Side-chain substitutions in a minibinder against the thioesterase YigI

The target is the medium/long-chain acyl-CoA thioesterase YigI from Burkholderiaceae.

Target sequence: MQTHVTAVAHVEQDDDDQIPEGFQLMPMFGPFHELVGAIWYRKSERGHVVGMRMREKHRNLGQMMHGGMVCMLADTAITWASKYSRQPPVKVLTTNLTVNFLGGAQPGDWVEAHVDVLRSGKRVVFSDCLIWANGLRIAQASAQFQVIGQMDG

Starting binder sequence: HNSDDEEEEANLIDLAEFLIFQMQQAADEDDELFERLKARYEKVIEELAARPSAVAQLVARQQRAMLRRLLRKKAQ

The two are predicted to dock like this:
Amino acid sequence: MQTHVTAVAHVEQDDDDQIPEGFQLMPMFGPFHELVGAIWYRKSERGHVVGMRMREKHRNLGQMMHGGMVCMLADTAITWASKYSRQPPVKVLTTNLTVNFLGGAQPGDWVEAHVDVLRSGKRVVFSDCLIWANGLRIAQASAQFQVIGQMDG
Amino acid sequence: HNSDDEEEEANLIDLAEFLIFQMQQAADEDDELFERLKARYEKVIEELAARPSAVAQLVARQQRAMLRRLLRKKAQ
Repeated sequence: MQTHVTAVAHVEQDDDDQIPEGFQLMPMFGPFHELVGAIWYRKSERGHVVGMRMREKHRNLGQMMHGGMVCMLADTAITWASKYSRQPPVKVLTTNLTVNFLGGAQPGDWVEAHVDVLRSGKRVVFSDCLIWANGLRIAQASAQFQVIGQMDG
Repeated sequence: HNSDDEEEEANLIDLAEFLIFQMQQAADEDDELFERLKARYEKVIEELAARPSAVAQLVARQQRAMLRRLLRKKAQ
């Protein structure tokens, strides 16, 4: 049952040489991220950019990125940017996620979510993202989070 | 009680995420900070690996792999 070592190793090896410059592997842990594969991040002047390589396992019955996988990327990207929207980082709980599907991605595409933290308040964080594949917008998402604490070491 | 253990486990996982993220930022900038963060990260991994939870043991393996990857990249 515990044979996940190969899955973790494959994800890290497979994605290193095909990832756009500036991206680092996002340190997300647990069985869900093991299942879906590597997610990557970089910072920009406005916030975080979060990306992934669309693979066969992410497709729907057509050749397009599964809507649920688009939602997963959106949730992950906005949550990551919202947690690290200030210093020290905050603990957040998602209270709303809305996704508008505008287009699609295919296996082999690099898919990026560009996150905008609209407001990082004392109790609530509001954030947006636009999701792109090959220069085309495939989704827009917005989310609301409750701040439930701070992360510090 | 089981809920207290689950909360501590989640806190350890959150702490690991924070530490490795800080290590990623420090890797090419501040070797002394990197080594202090690495020592703390290794302790968190040990604590998670000692727990009977299958999720904690999976996460500990993922954290070790992440550290090995980061060390490999830093050495390049």

All structures here are computed, and every effect on binding is a prediction that has not been tested by experiment.

Design 1. Tyr41→Phe + Gln63→Met + Arg69→Gln in the binder leaves predicted binding about the same. On helix 3, position 69 gives up a salt bridge to target Asp16 and packing against Leu25 and Trp40, while Met63 rests on target Phe29 as glutamine did. Position 41, on helix 2, loses only a glancing contact. The arginine seems dispensable, although the other substitutions could mask a cost. The starting sequence remains the working design.

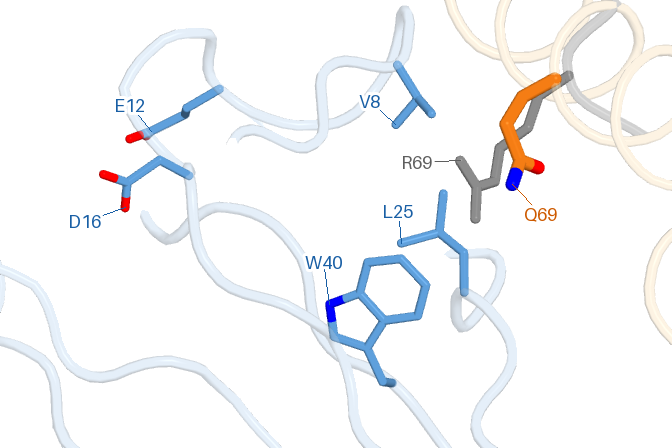
Arg69→Gln, with the old side chain in gray, the new one in orange and target residues, including Asp16, Leu25 and Trp40, in blue. Here and below, any dashes link polar atoms that lie close in one sampled model; the description keeps to bonds found in a majority of the models.

Design 2. Asn11→Met makes no appreciable predicted difference and is not kept. The helix 1 asparagine hydrogen-bonds to target Lys91, whereas methionine finds no lasting partner. That bond probably contributes little, as is common where water competes for polar groups.

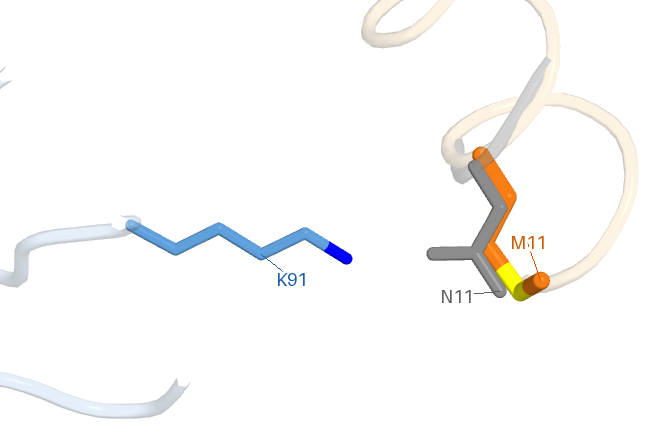
Asn11→Met beside target Lys91.

Design 3. Ile20→Met brings a predicted gain and enters the working design. On helix 1, isoleucine touches target Pro27 and Phe29, while methionine retains only Pro27. Elsewhere, binder Phe18 now meets target Tyr84, and binder Leu58 meets target Ala7. The flexible, unbranched side chain may let the helices settle more favorably.

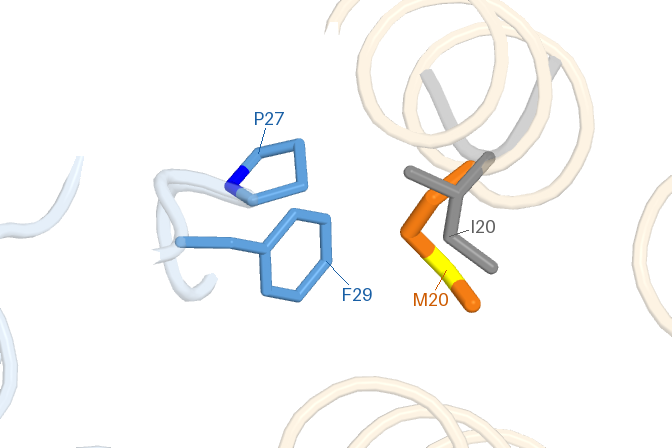
Ile20→Met with target Pro27 and Phe29.

Design 4. Ala16→Tyr + Glu17→Leu + Phe21→Trp causes a large predicted loss and is discarded. The binder can no longer be placed reliably, so its new contacts are unknown. In the working design, Glu17 pairs with target Lys83, and Phe21 lies against target Tyr41, Trp80 and Tyr84. Removing the charge while adding bulk nearby plausibly spoils this face of helix 1, but no single substitution can be blamed.

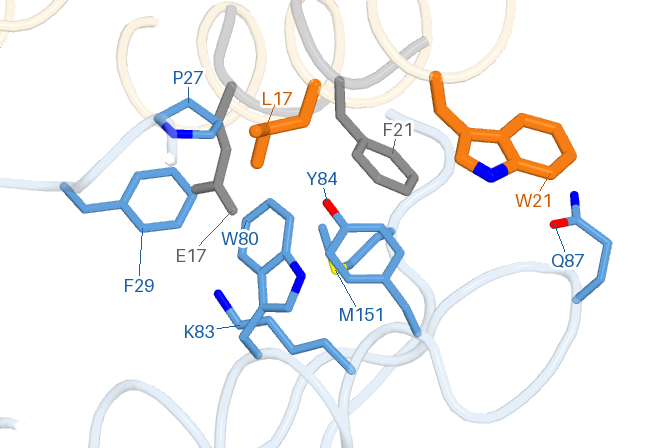
Glu17→Leu + Phe21→Trp among target residues including Trp80, Lys83 and Tyr84.

Design 5. A predicted loss follows Met66→Val, so methionine stays. From helix 3 it spans target Leu25, Pro27 and Phe29, of which valine reaches only Phe29. Binder Gln62 also loses its hydrogen bond to target Glu34, although other bonds form elsewhere. Valine branches close to the backbone, which may suit both the helix and this site poorly.

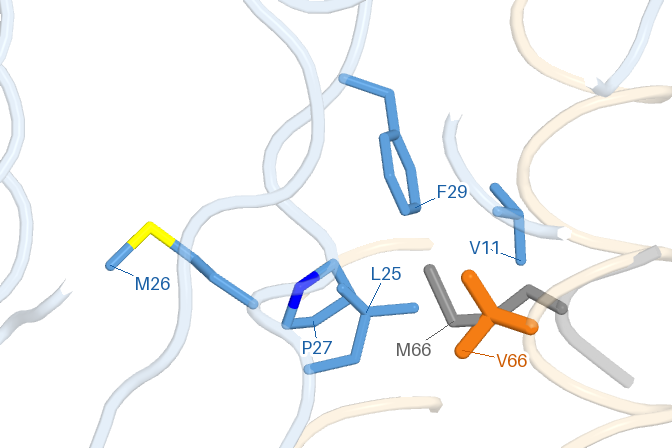
Met66→Val near target Leu25, Pro27 and Phe29.

Design 6. With Phe21→Val + Leu58→Glu + Gln62→Ser, the predicted loss is large, and the working design stands. Val21 touches target Pro27 and Trp80 but misses Tyr41 and Tyr84. Glu58 trades leucine's packing for a negative charge close to target Glu34, and Ser62 lacks glutamine's hydrogen bonds to that glutamate and the target's Gly30 backbone. The binder shifts on the surface, and any of these changes could contribute.

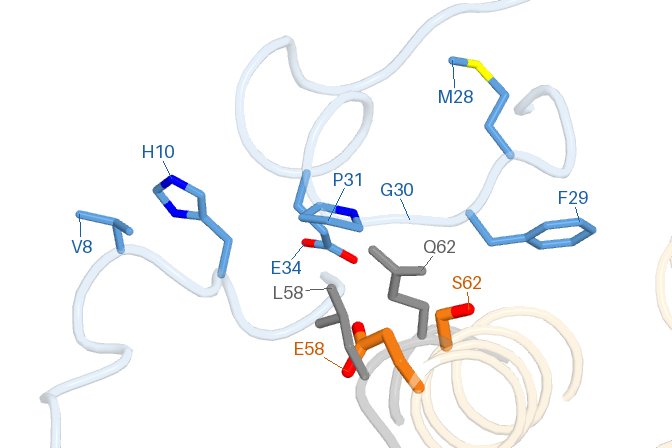
Leu58→Glu + Gln62→Ser with target Phe29, Gly30, Pro31 and Glu34.

Design 7. Asp14→Ala + Leu58→Phe + Arg69→Asn is predicted to be roughly neutral and is not adopted. Binder position 14 only grazes target Met151 in either form. Phe58 keeps leucine's contacts and adds target Glu34. Asn69 loses the packing on target Leu25 and Trp40 and a salt bridge, here to the target's own Asp14. Again the arginine appears replaceable.

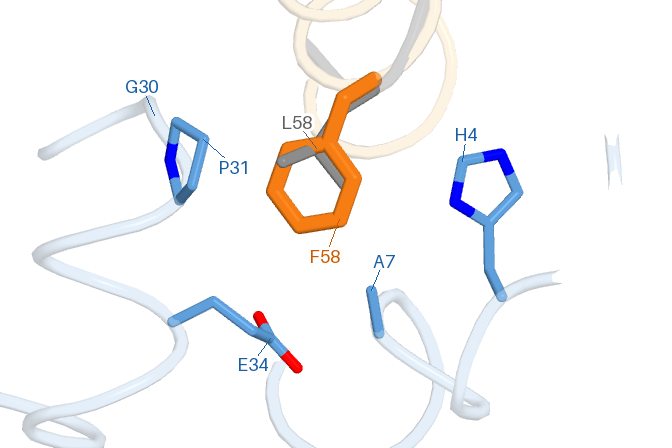
Leu58→Phe beside target Ala7, Gly30, Pro31 and Glu34.

Design 8. Glu17→Asp alone produces a large predicted loss and is rejected. Glutamate lies against target Pro27 and Trp80 and forms a salt bridge with Lys83. Aspartate, one methylene shorter, merely brushes the target loop from Pro27 to Phe29. Since the charge is unchanged, reach appears to be what it lacks.

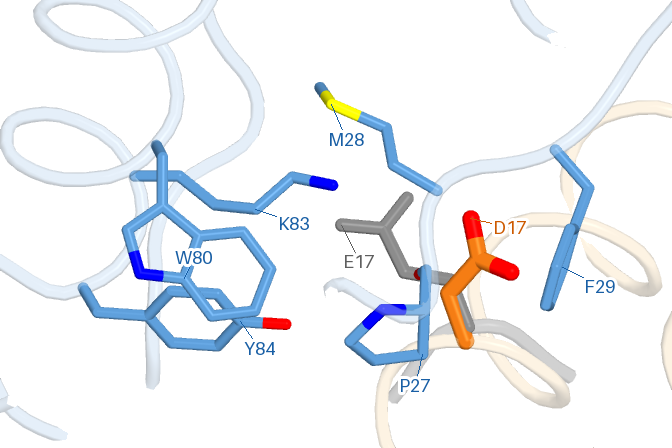
Glu17→Asp with target Pro27, Trp80, Lys83 and Tyr84.

Design 9. Phe18→Tyr yields a predicted gain and is carried forward. The ring keeps its contacts with target Tyr84, Pro89 and Met151 and now extends to Gly153. A hydroxyl may suit the polar end of the target chain, and the gain comes despite some lost packing along binder helix 3.

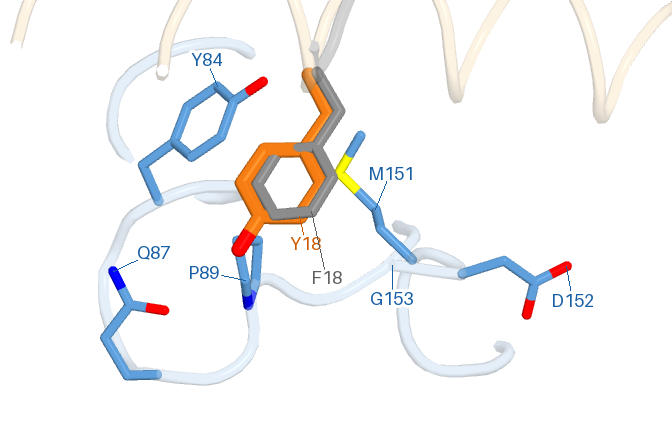
Phe18→Tyr among target Tyr84, Pro89, Met151 and Gly153.

Design 10. Phe21→Tyr + Met66→Ala + Arg69→Tyr gives a predicted gain, and all three join the working design. Tyr21 preserves the aromatic packing and adds a hydrogen bond to target Lys43. Tyr69 lies on target Leu25 and Trp40, as arginine did, and hydrogen-bonds to Asp16. Ala66 retains only target Phe29, while binder Asp14 acquires a salt bridge to target Lys91. The new polar bonds are a plausible cause, but the substitutions' separate effects are unresolved.

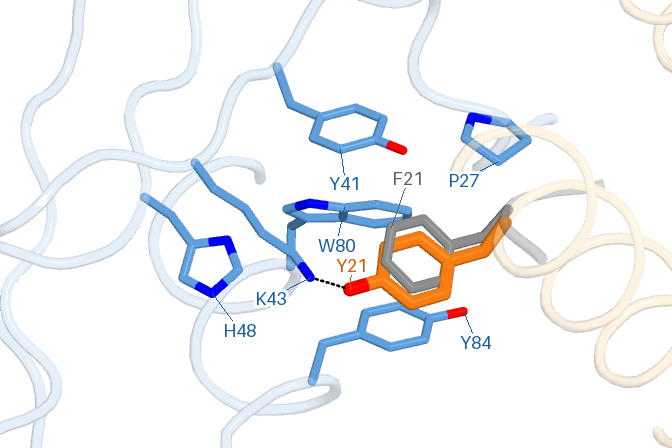
Phe21→Tyr with target Tyr41, Lys43, Trp80 and Tyr84.

Design 11. Asp14→Trp + Glu17→Trp + Gln24→Thr leads to a large predicted loss and is dropped. No dependable bound arrangement emerges. The substitutions remove the partners of target Lys91 and Lys83, together with the glutamine that hydrogen-bonds to target Tyr41 and the Leu25 backbone. Design 8 suggests that losing Glu17 could be enough, though the other changes may add to the damage.

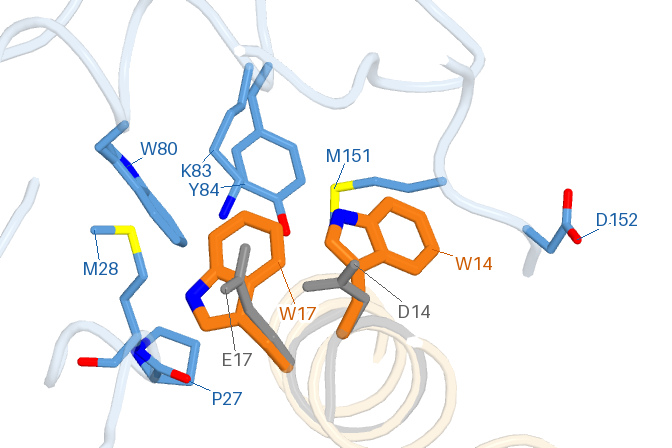
Asp14→Trp + Glu17→Trp, overlaid on the earlier design's pose, near target Trp80, Lys83, Tyr84 and Met151.

Design 12. For Ala66→Leu the result is a predicted loss, and alanine is retained. Leucine touches more of the target, adding Val8, Leu25 and Pro27 to Phe29. However, binder Glu17, Tyr18 and Val55 lose contact with target Met28, Tyr84 and Pro31, respectively. A branched side chain here may buy local packing at the expense of the wider fit.

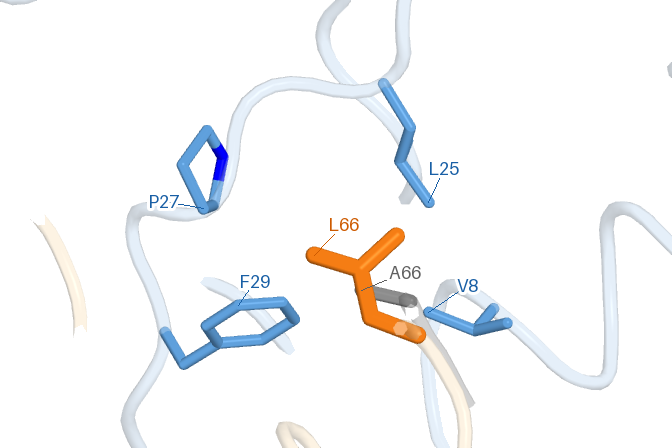
Ala66→Leu beside target Val8, Leu25, Pro27 and Phe29.

Design 13. Val55→Asp leaves predicted binding essentially unchanged and is not taken up. Valine rests against target Pro31, which aspartate only skims. This helix 3 contact seems to carry little weight.

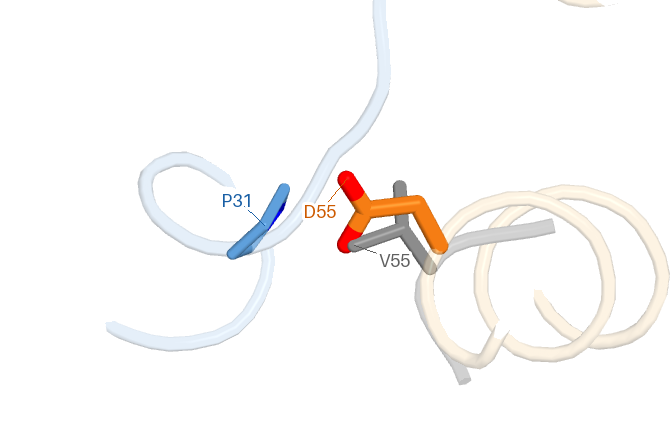
Val55→Asp next to target Pro31.

Design 14. After Leu15→Gln, the prediction is much as before, and leucine stays. It has only a marginal contact with target Asp152, and glutamine makes no persistent one, so there is apparently little to lose here.

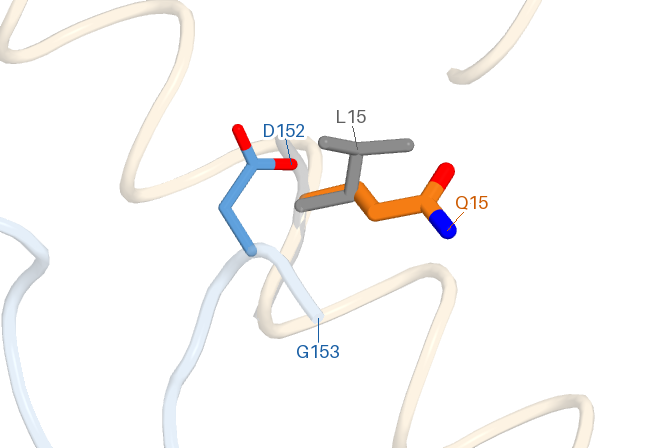
Leu15→Gln near target Asp152 and Gly153.

Design 15. Gln24→Tyr in the binder incurs a predicted loss and is set aside. Tyrosine keeps the hydrogen bond to the backbone of target Leu25 and packs more widely, reaching Pro27. Yet target Tyr41 loses its hydrogen bonds to both this position and binder Gln25. The added surface apparently fails to repay those polar contacts.

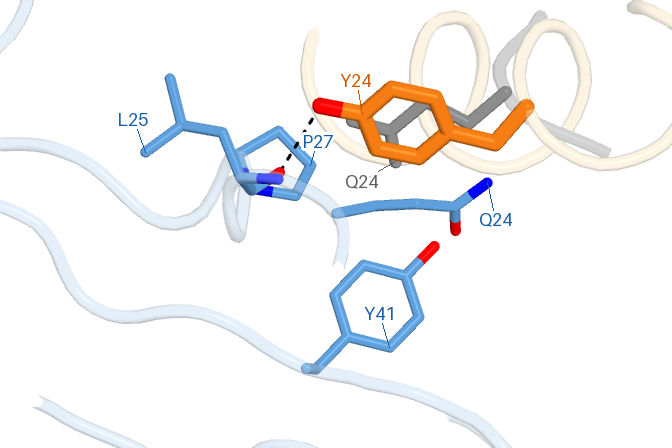
Binder Gln24→Tyr with the target's Gln24, Leu25, Pro27 and Tyr41.

Design 16. Tyr21→Phe + Leu58→Met + Tyr69→Gln registers a predicted loss, leaving the working design as it is. Phe21 keeps the aromatic packing but cannot hydrogen-bond to target Lys43. Gln69 leaves target Asp16, Leu25 and Trp40 for Val11, while Met58 keeps leucine's contacts and adds target Gly30. The result suggests that one or both tyrosines matter, without isolating either.

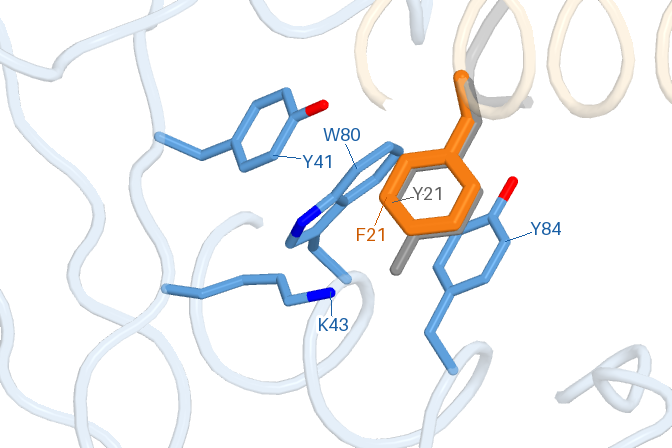
Tyr21→Phe among target Tyr41, Lys43, Trp80 and Tyr84.

The best design overall is design 10, which carries Phe18→Tyr + Ile20→Met + Phe21→Tyr + Met66→Ala + Arg69→Tyr. It shows a large predicted gain over the start, and its interface is modeled with confidence.

Final binder sequence: HNSDDEEEEANLIDLAEYLMYQMQQAADEDDELFERLKARYEKVIEELAARPSAVAQLVARQQRAALRYLLRKKAQ

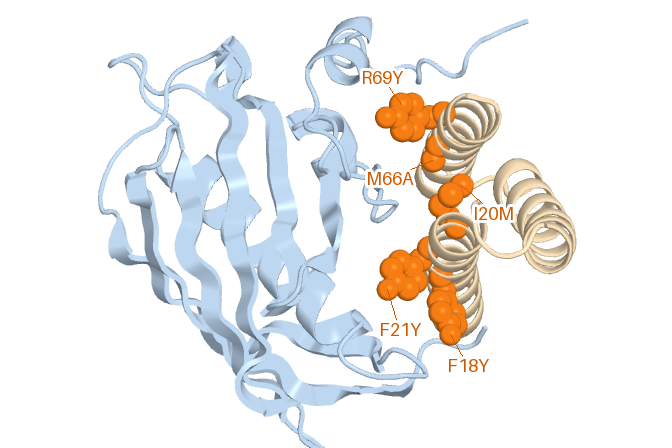
The final complex, with the target in pale blue, the binder in pale orange and the side chains that differ from the start as orange spheres.

Against YigI, the predictions favor a helix 1 that combines packing with polar groups of sufficient reach. Binder position 17 calls for glutamate, long enough to pair with target Lys83. Tyrosine is preferred at 18, against target Tyr84, Pro89 and Met151, and methionine at 20, against target Pro27. Position 21 suits an aromatic ring on target Tyr41, Trp80 and Tyr84, probably with a hydroxyl for Lys43. Glutamines at 24 and 25 supply hydrogen bonds to target Tyr41.

On helix 3, the favored design has Gln62 bonded to target Gly30 and Glu34, a small alanine at 66 over target Phe29, and Tyr69 against target Asp16, Leu25 and Trp40, although the evidence at 62 and 69 comes only from combined substitutions. Binder positions 11, 15 and 55 tolerate the changes tried. The predictions argue against shortening Glu17, placing valine or leucine at 66, or exchanging the amide at 24 for tyrosine, and less certainly against a small residue at 21 or an acid at 58 beside target Glu34.